# Nanobody mutants against a bacterial NUDIX hydrolase

The target is a bacterial NUDIX hydrolase.

Target sequence: MKKLHPAVKAVIKKNNKFLVIKQKFLDKIVWDLPGGLVDFGEDPYNALIREVKEEVNLSIKIVRPIGLFWFFRYDGDQVICNTFLCKASRYDVDMTKALHEKNIVKQIEYSWVTKDEFLSSNYKVGHDSMKKLIEVL

Starting nanobody, numbered sequentially: QVQLVESGGGLVQAGGSLRLSCTASGRTSSIDYMAWFRQAPGKEREFLATVVWSSGKTYYMDSVKGRFTISRDKGKNTVYLQMDSLKPEDTAVYYCTAITEFENMRFYWGQGTQVTVSS

A model of the two together, with the target as the first chain:
Amino acid sequence: MKKLHPAVKAVIKKNNKFLVIKQKFLDKIVWDLPGGLVDFGEDPYNALIREVKEEVNLSIKIVRPIGLFWFFRYDGDQVICNTFLCKASRYDVDMTKALHEKNIVKQIEYSWVTKDEFLSSNYKVGHDSMKKLIEVL
Amino acid sequence: QVQLVESGGGLVQAGGSLRLSCTASGRTSSIDYMAWFRQAPGKEREFLATVVWSSGKTYYMDSVKGRFTISRDKGKNTVYLQMDSLKPEDTAVYYCTAITEFENMRFYWGQGTQVTVSS
């Protein structure tokens, strides 16, 4: 059975850069934004704050919505990513919790990138809708 | 545009073995991965294993690692799942999938083959 999952994602800005997460999926490296799935009954804004804290240990404030991107998971389910511009009170990234998670998609490191760097062919993504969203940001 | 046909399911006693096959036809040149999933009654579909079509490199979920082996024969456009040391909890419909165009992935599914493991 094919399912659709709601997710929330953060563009966490630090000057002219934003935070991206390097993931390993099978034999491929892909880059994603911090965030994750919204639990049933959970306020989506609280889900974003929770997911960012869990993944990168940052406390964020949500500035405004940016738009949507989407991708297919390894199991064929689709994820719709509601994306927000955010700022953090501190920028000391700590991925200790994320690195210990055992998933087929493994989070392995982070980077602070400019828009131009992220749009280059050096940063592969799960679906081109993410770069289309960043391009107009 | 990719058609998949599974075979090899059936009834087997616990501790036994089965080999599933899945043959792809149609526009098979675009296949990046082939994978096996299963779905037990009343449960969600579970990913088991995948093979990178070009290289033959394999990946397994912990639940089947060491007991199941995925392999492929590019010449026959066929992926296999060798299932050893079968347990009653392995009873499910087993599905083959083909995954194409990684950055804009398309999923093609077989109709499934029943595997029943008796205690």

None of these binders was made or assayed, and all structures and binding effects are predictions.

## Y59→H + F107→I

The starting nanobody was the first template, meaning the best design so far. Its Y59, in CDR2, lay against target L26 and hydrogen-bonded to the backbone of L26 and D27. F107, in CDR3, rested on target F72 and G76.

With Y59→H + F107→I, the binder likely ranked below the template. H59 touched target L26 and I104 without the hydrogen bonds, while I107 left F72 for Y74 and kept G76. Binder M105 also lost F72, so reduced cover of that ring or the missing bonds could explain the decline.

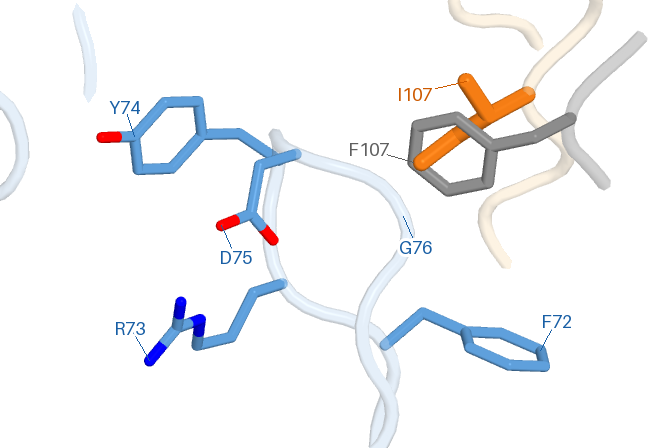
F107→I beside target F72, Y74 and G76, with the old side chain gray, the new one orange and target residues blue. Only one of the repeated predictions is pictured each time, with dashes for its possible hydrogen bonds; the text follows the consensus of the predictions, so the two can differ.

## K57→S + E103→P

Binder K57, in CDR2, had no steady target contact. E103, in CDR3, only grazed the target stretch from K124 to D128.

With both replacements, the complex was predicted to be more stable, and this mutant became the template. S57 made no steady contact either, but P103 settled against target V125 and G126. Proline may have stiffened CDR3 while removing a negative charge near target D128, although neither replacement was tried alone.

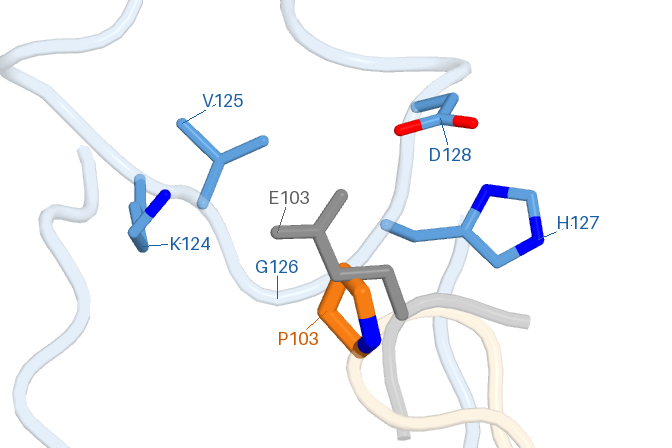
E103→P beside the target stretch from K124 to D128.

## N104→D + F107→G

In the new template, binder N104 leaned on target H127 and hydrogen-bonded to both the backbone and side chain of D128. Binder F107 covered target F72, Y74 and G76.

The pair appeared strongly unfavorable to predicted binding, and no reliable binding pose emerged. Aspartate cannot donate hydrogen bonds as asparagine does and might be repelled by D128, while glycine removes an entire aromatic side chain. Either could have been damaging.

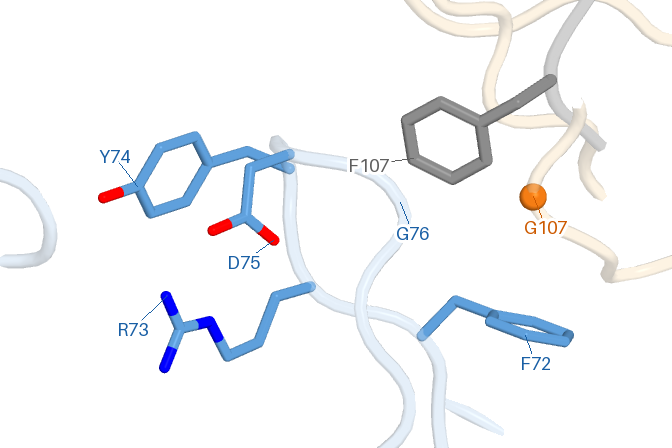
F107→G beside target F72, Y74 and G76.

## Y33→W + F102→Y

Binder Y33, in CDR1, touched target F25 and L26 and hydrogen-bonded to D27. F102, in CDR3, nestled against target F25, K28 and V30.

This mutant's predicted affinity was lower than the template's. W33 touched F25 and K28 but gave up L26 and the bond to D27, which binder S55 took over. Y102 held no steady contact. Both replacements preserved aromatic character, which apparently was not enough.

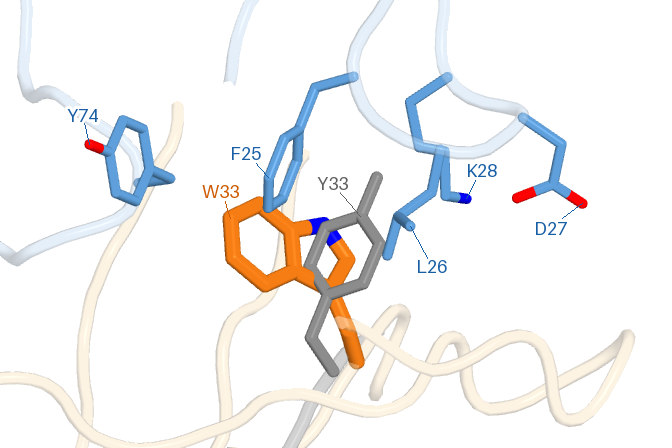
Y33→W beside target F25, L26, D27 and K28.

## D32→F + F102→D

Binder D32, in CDR1, only brushed target K28, whereas F102 lay against F25, K28 and V30.

With these replacements, the binder likely ranked far below the template. It could not be placed on the target with confidence. Although aspartate might pair with K28, it is probably a poor substitute for a ring beside the nonpolar F25 and V30. The share due to F32 remained unknown.

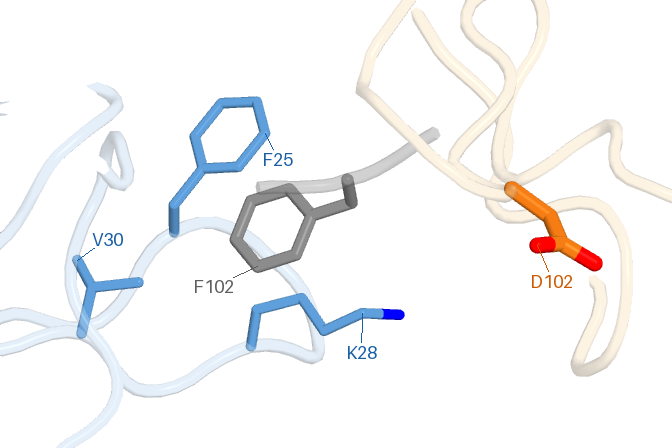
F102→D beside target F25, K28 and V30, with the mutant laid onto the template's pose.

## F102→W + N104→W

Binder F102 occupied the target's F25, K28 and V30 patch, and N104 hydrogen-bonded to target D128 beside H127.

Once both became tryptophan, the modelled complex was much less stable. W102 kept the same partners and W104 touched H127 and D128, but the hydrogen bonds disappeared, as did binder P103's contact with target G126. Added bulk seemingly could not replace a precise polar fit.

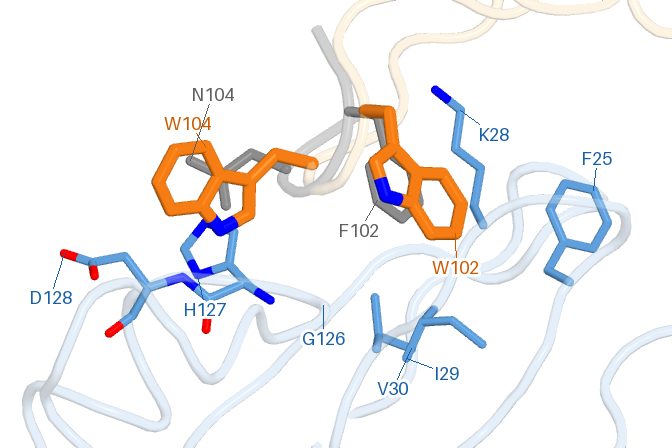
F102→W and N104→W near target F25, K28, V30, H127 and D128.

## S29→F + T58→A

Neither binder S29, in CDR1, nor T58, in CDR2, touched the target steadily.

Placed in the template, S29→F + T58→A seemed favorable to predicted binding, and both were carried into a new template. Neither new residue made steady contact. Elsewhere, binder M105 gained target F25 as Y33 lost it. An indirect effect on loop shape is possible, but the contacts did not explain the gain.

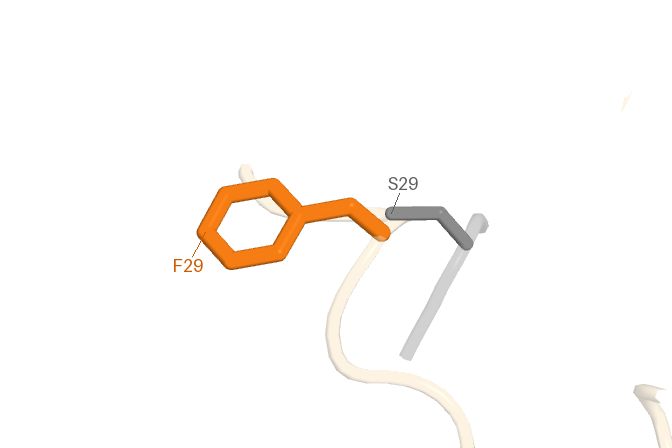
S29→F, with no target residue close enough to be drawn.

## P103→W + N104→Q

Binder P103 sat against target G126, while N104 touched H127 and D128 and hydrogen-bonded to the latter.

The mutant's computed affinity was far lower than the template's. W103 reached toward target K28, V30 and K124, and Q104 lost all steady contact. Glutamine retains asparagine's amide, so its extra length, or a loop displaced by tryptophan, may have put that group out of position.

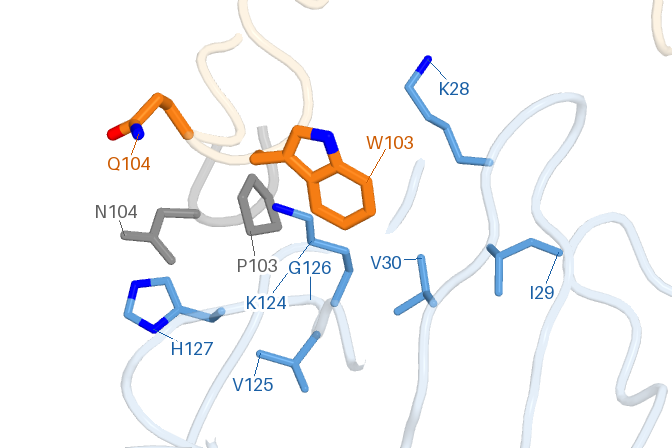
P103→W and N104→Q near target K28, V30, K124 and G126.

## F102→Y + N104→G

Binder F102 rested on target F25, K28 and V30, and N104 supplied hydrogen bonds to target D128.

With this pair, the binder was predicted to rank far below the template. Y102 left its patch and merely grazed D128, while G104 only skimmed G126 and H127. The salt bridge from binder E44 to target K3 and the bond from binder Y33 to target D27 also vanished, suggesting that the disturbance spread beyond CDR3.

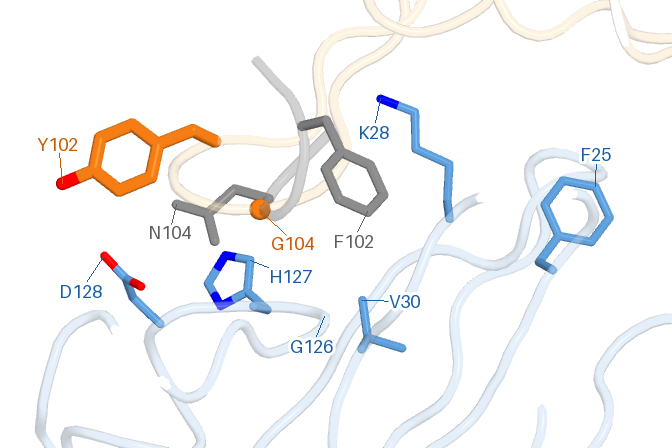
F102→Y and N104→G near target F25, K28, V30, H127 and D128.

## F102→Y + P103→F

Binder F102 met target F25, K28 and V30, and the adjacent P103 met target G126.

Given these replacements, the complex was expected to be less stable. This time Y102 retained the whole patch, so tyrosine could fit there. F103 turned from G126 toward K28, V30 and K124, and binder M105 lost target F25. Losing proline's restraint may have rearranged the loop.

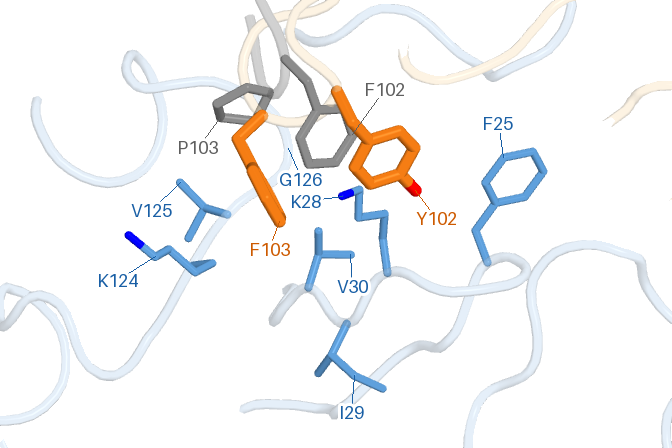
F102→Y and P103→F near target F25, K28, V30, K124 and G126.

## I99→V + F107→T

Binder I99, in CDR3, made only glancing contact with target Y74. F107 lay over target F72 and G76.

Together, the replacements looked highly unfavorable to predicted binding, and the mutant had no dependable pose. Small, polar threonine probably could not cover the surface that phenylalanine had, though shortening I99 might also have weakened the loop's support.

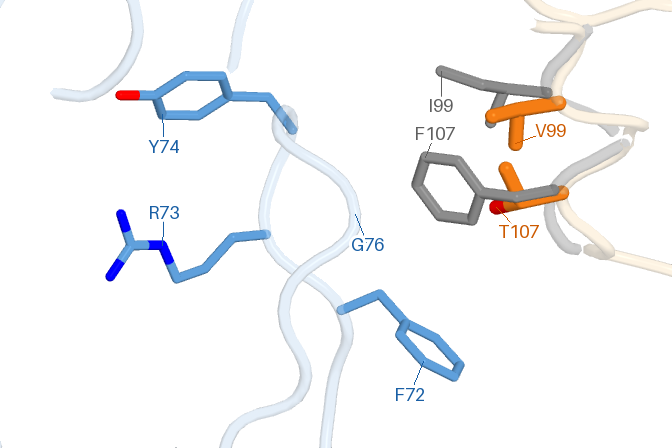
I99→V and F107→T near target F72, Y74 and G76, with the mutant laid onto the template's pose.

## Y59→W + F107→V

In this template, binder Y59 touched target L26, and F107 touched target F72 and G76.

The mutant's affinity appeared far lower in the prediction. W59 kept L26 and added target N103 and I104, while V107 met Y74, D75 and G76. As in the mutant carrying I107, both binder position 107 and M105 lost target F72. That recurring loss may have outweighed the additions, which included a salt bridge from binder D62 to target K102.

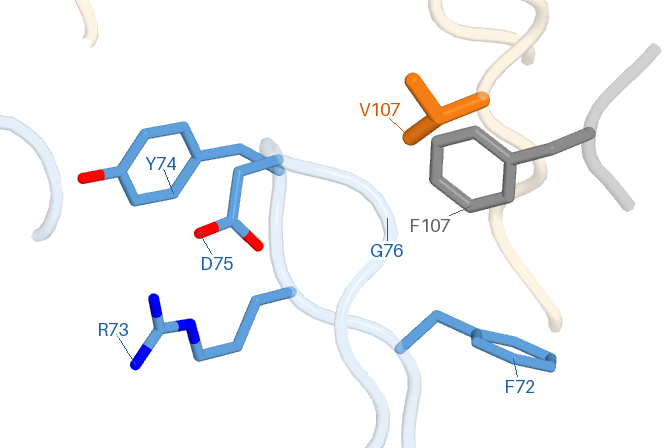
F107→V beside target F72, Y74, D75 and G76.

## Y33→L + M105→D

Binder Y33 touched target L26 and hydrogen-bonded to D27. M105, in CDR3, contacted target F25 and F72.

With both replaced, the binder likely ranked far below the template. It adopted a different pose, with L33 against target Y74 and D105 against H127, bonded to the backbone of D128. A charge between nonpolar rings, together with the loss of tyrosine's hydroxyl, plausibly undermined the original arrangement.

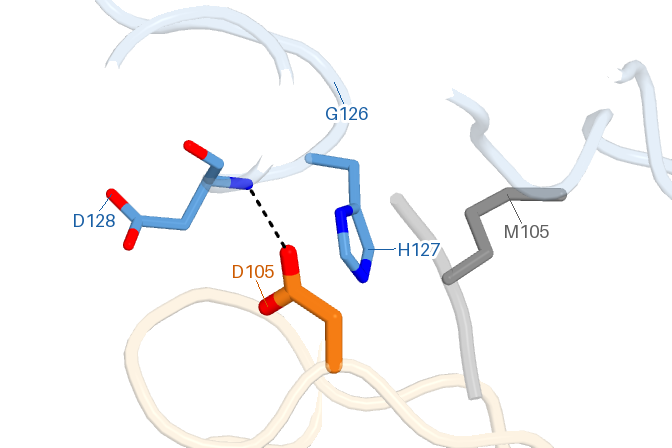
M105→D beside target G126, H127 and D128, with the template laid onto the new pose.

## P103→V + F107→W

Binder P103 rested against target G126, and F107 against target F72 and G76.

With valine and tryptophan in their places, the predicted complex was far less stable. V103 only brushed V125, G126 and D128, and binder M105 lost target F25. W107 kept F72 and G76 and added Y74 and D75, so covering F72 was not sufficient. A looser loop or an oversized ring may have been responsible.

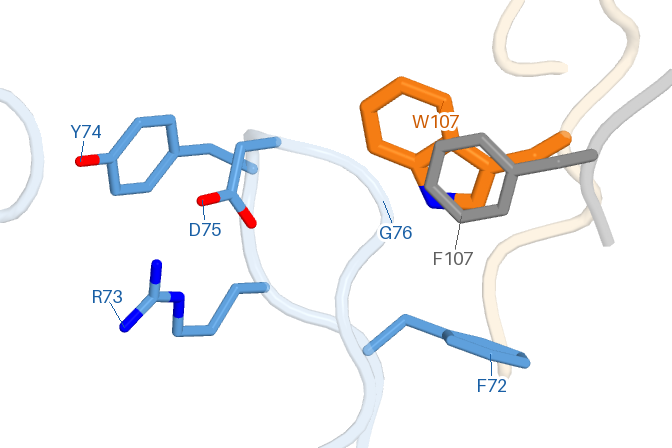
F107→W beside target F72, Y74, D75 and G76.

## Y33→K + F102→I

Binder Y33 engaged target L26 and D27, while F102 spanned target F25, K28 and V30.

In the template, this pair seemed strongly unfavorable to modelled binding. K33 kept L26 and formed a salt bridge with D27, but also brought its charge close to target K28. I102 retained only K28. New salt bridges from binder D32 and E101 to K28 apparently could not offset that repulsion and the lost nonpolar contact.

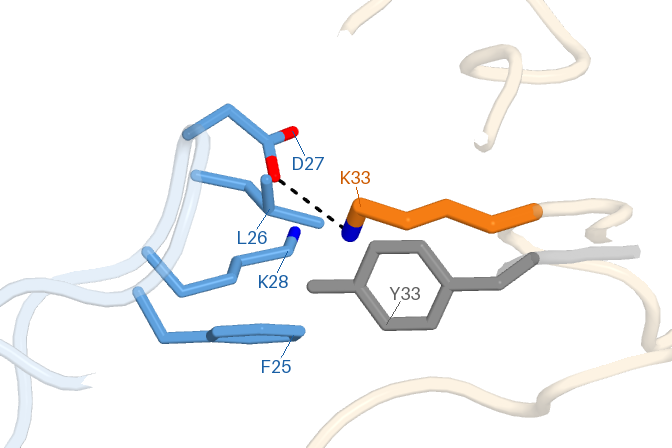
Y33→K beside target L26, D27 and K28.

## Y33→L + P103→L

Binder Y33 lay on target L26 with a hydrogen bond to D27, and P103 lay on target G126.

The double leucine mutant's expected affinity was far lower than the template's. L33 moved to target F25, and L103 to V125 and D128. Binder S55 picked up a bond to D27, but leucine presumably reproduced neither tyrosine's polar tip nor proline's backbone constraint.

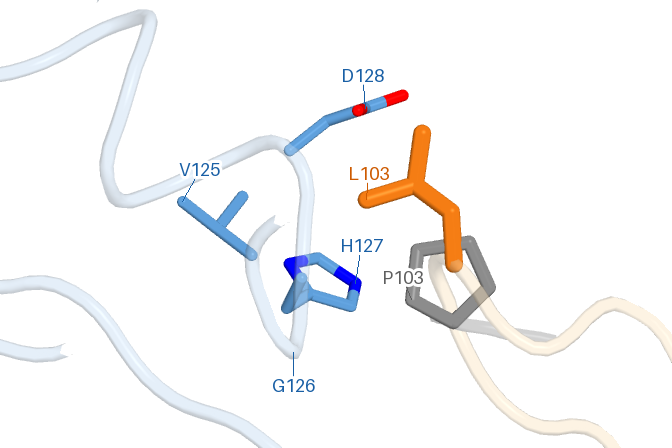
P103→L beside target V125, G126 and D128.

## Y33→H + N104→L

Binder Y33 and N104 hydrogen-bonded to target D27 and D128, respectively, and touched the neighboring L26 and H127.

With these replacements, the binder was computed to rank far below the template, and its position on the target was uncertain. Histidine has a shorter reach than tyrosine and leucine's side chain cannot hydrogen-bond, so both aspartates may have lost their partners.

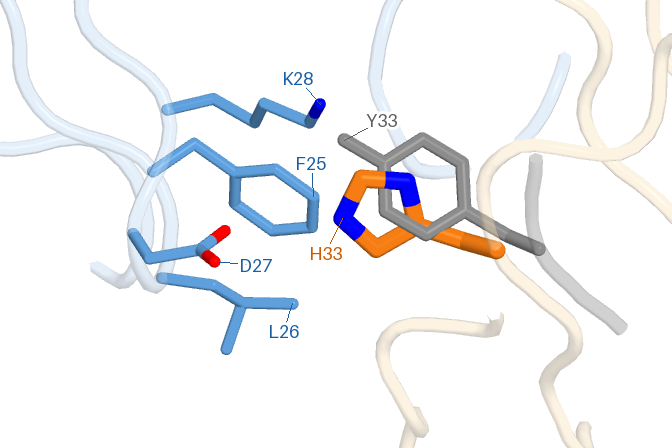
Y33→H beside target L26, D27 and K28.

## F102→Y + F107→Y

Binder F102 covered target F25, K28 and V30, while F107 covered target F72 and G76.

With a hydroxyl added to each ring, the complex was predicted to be much less stable, and no trustworthy pose was found. Burying unpaired hydroxyls may have been costly. Since Y102 had fitted in one earlier mutant and slipped away in others, its effect probably depended on the surrounding residues.

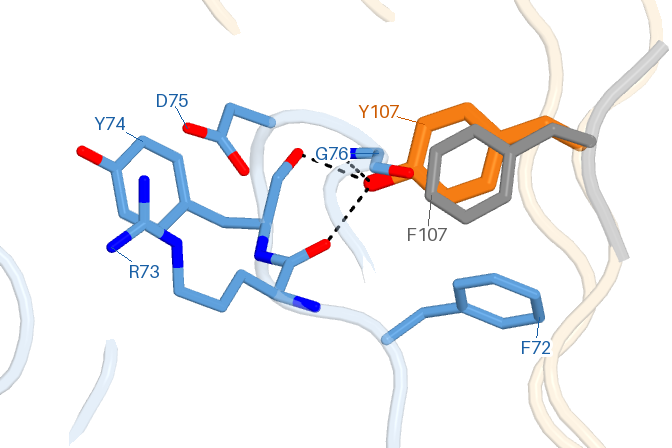
F107→Y beside target F72, Y74 and G76.

## The final design

The best design carried S29→F + K57→S + T58→A + E103→P. It was predicted to bind far better than the starting nanobody, with moderate confidence in its interface.

Final sequence: QVQLVESGGGLVQAGGSLRLSCTASGRTFSIDYMAWFRQAPGKEREFLATVVWSSGSAYYMDSVKGRFTISRDKGKNTVYLQMDSLKPEDTAVYYCTAITEFPNMRFYWGQGTQVTVSS

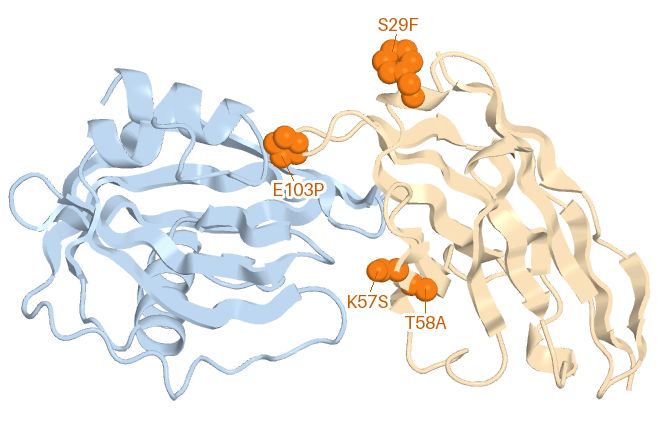
The final complex, with the target pale blue, the binder pale orange and the side chains that differ from the start as orange spheres.

## What the predictions favor

Replacements always came in pairs, so preferences at single positions are inferences. In CDR3, the predictions favor phenylalanine at 102 against target F25, K28 and V30, and at 107 against target F72 and G76, with the nonpolar M105 reaching F25 and F72. They favor compact, rigid P103 against target G126, followed by N104, whose short amide hydrogen-bonds to target D128.

Outside CDR3, they favor Y33, which combines a ring against target L26 with a hydroxyl for D27. Binder T50, V52 and Y59 surround the same target loop. The framework contributes too, with F37 and F47 around target Y74, D75 and I104, and E44 paired with target K3, though these positions were never varied.

The predictions argue against resizing the CDR3 rings or making them more polar, placing charge at 102 or 105, putting lysine at 33 beside target K28, and giving up P103 or N104. Extra contacts repeatedly failed to compensate for disturbing these residues. The predicted gains came from replacing residues that had little or no target contact.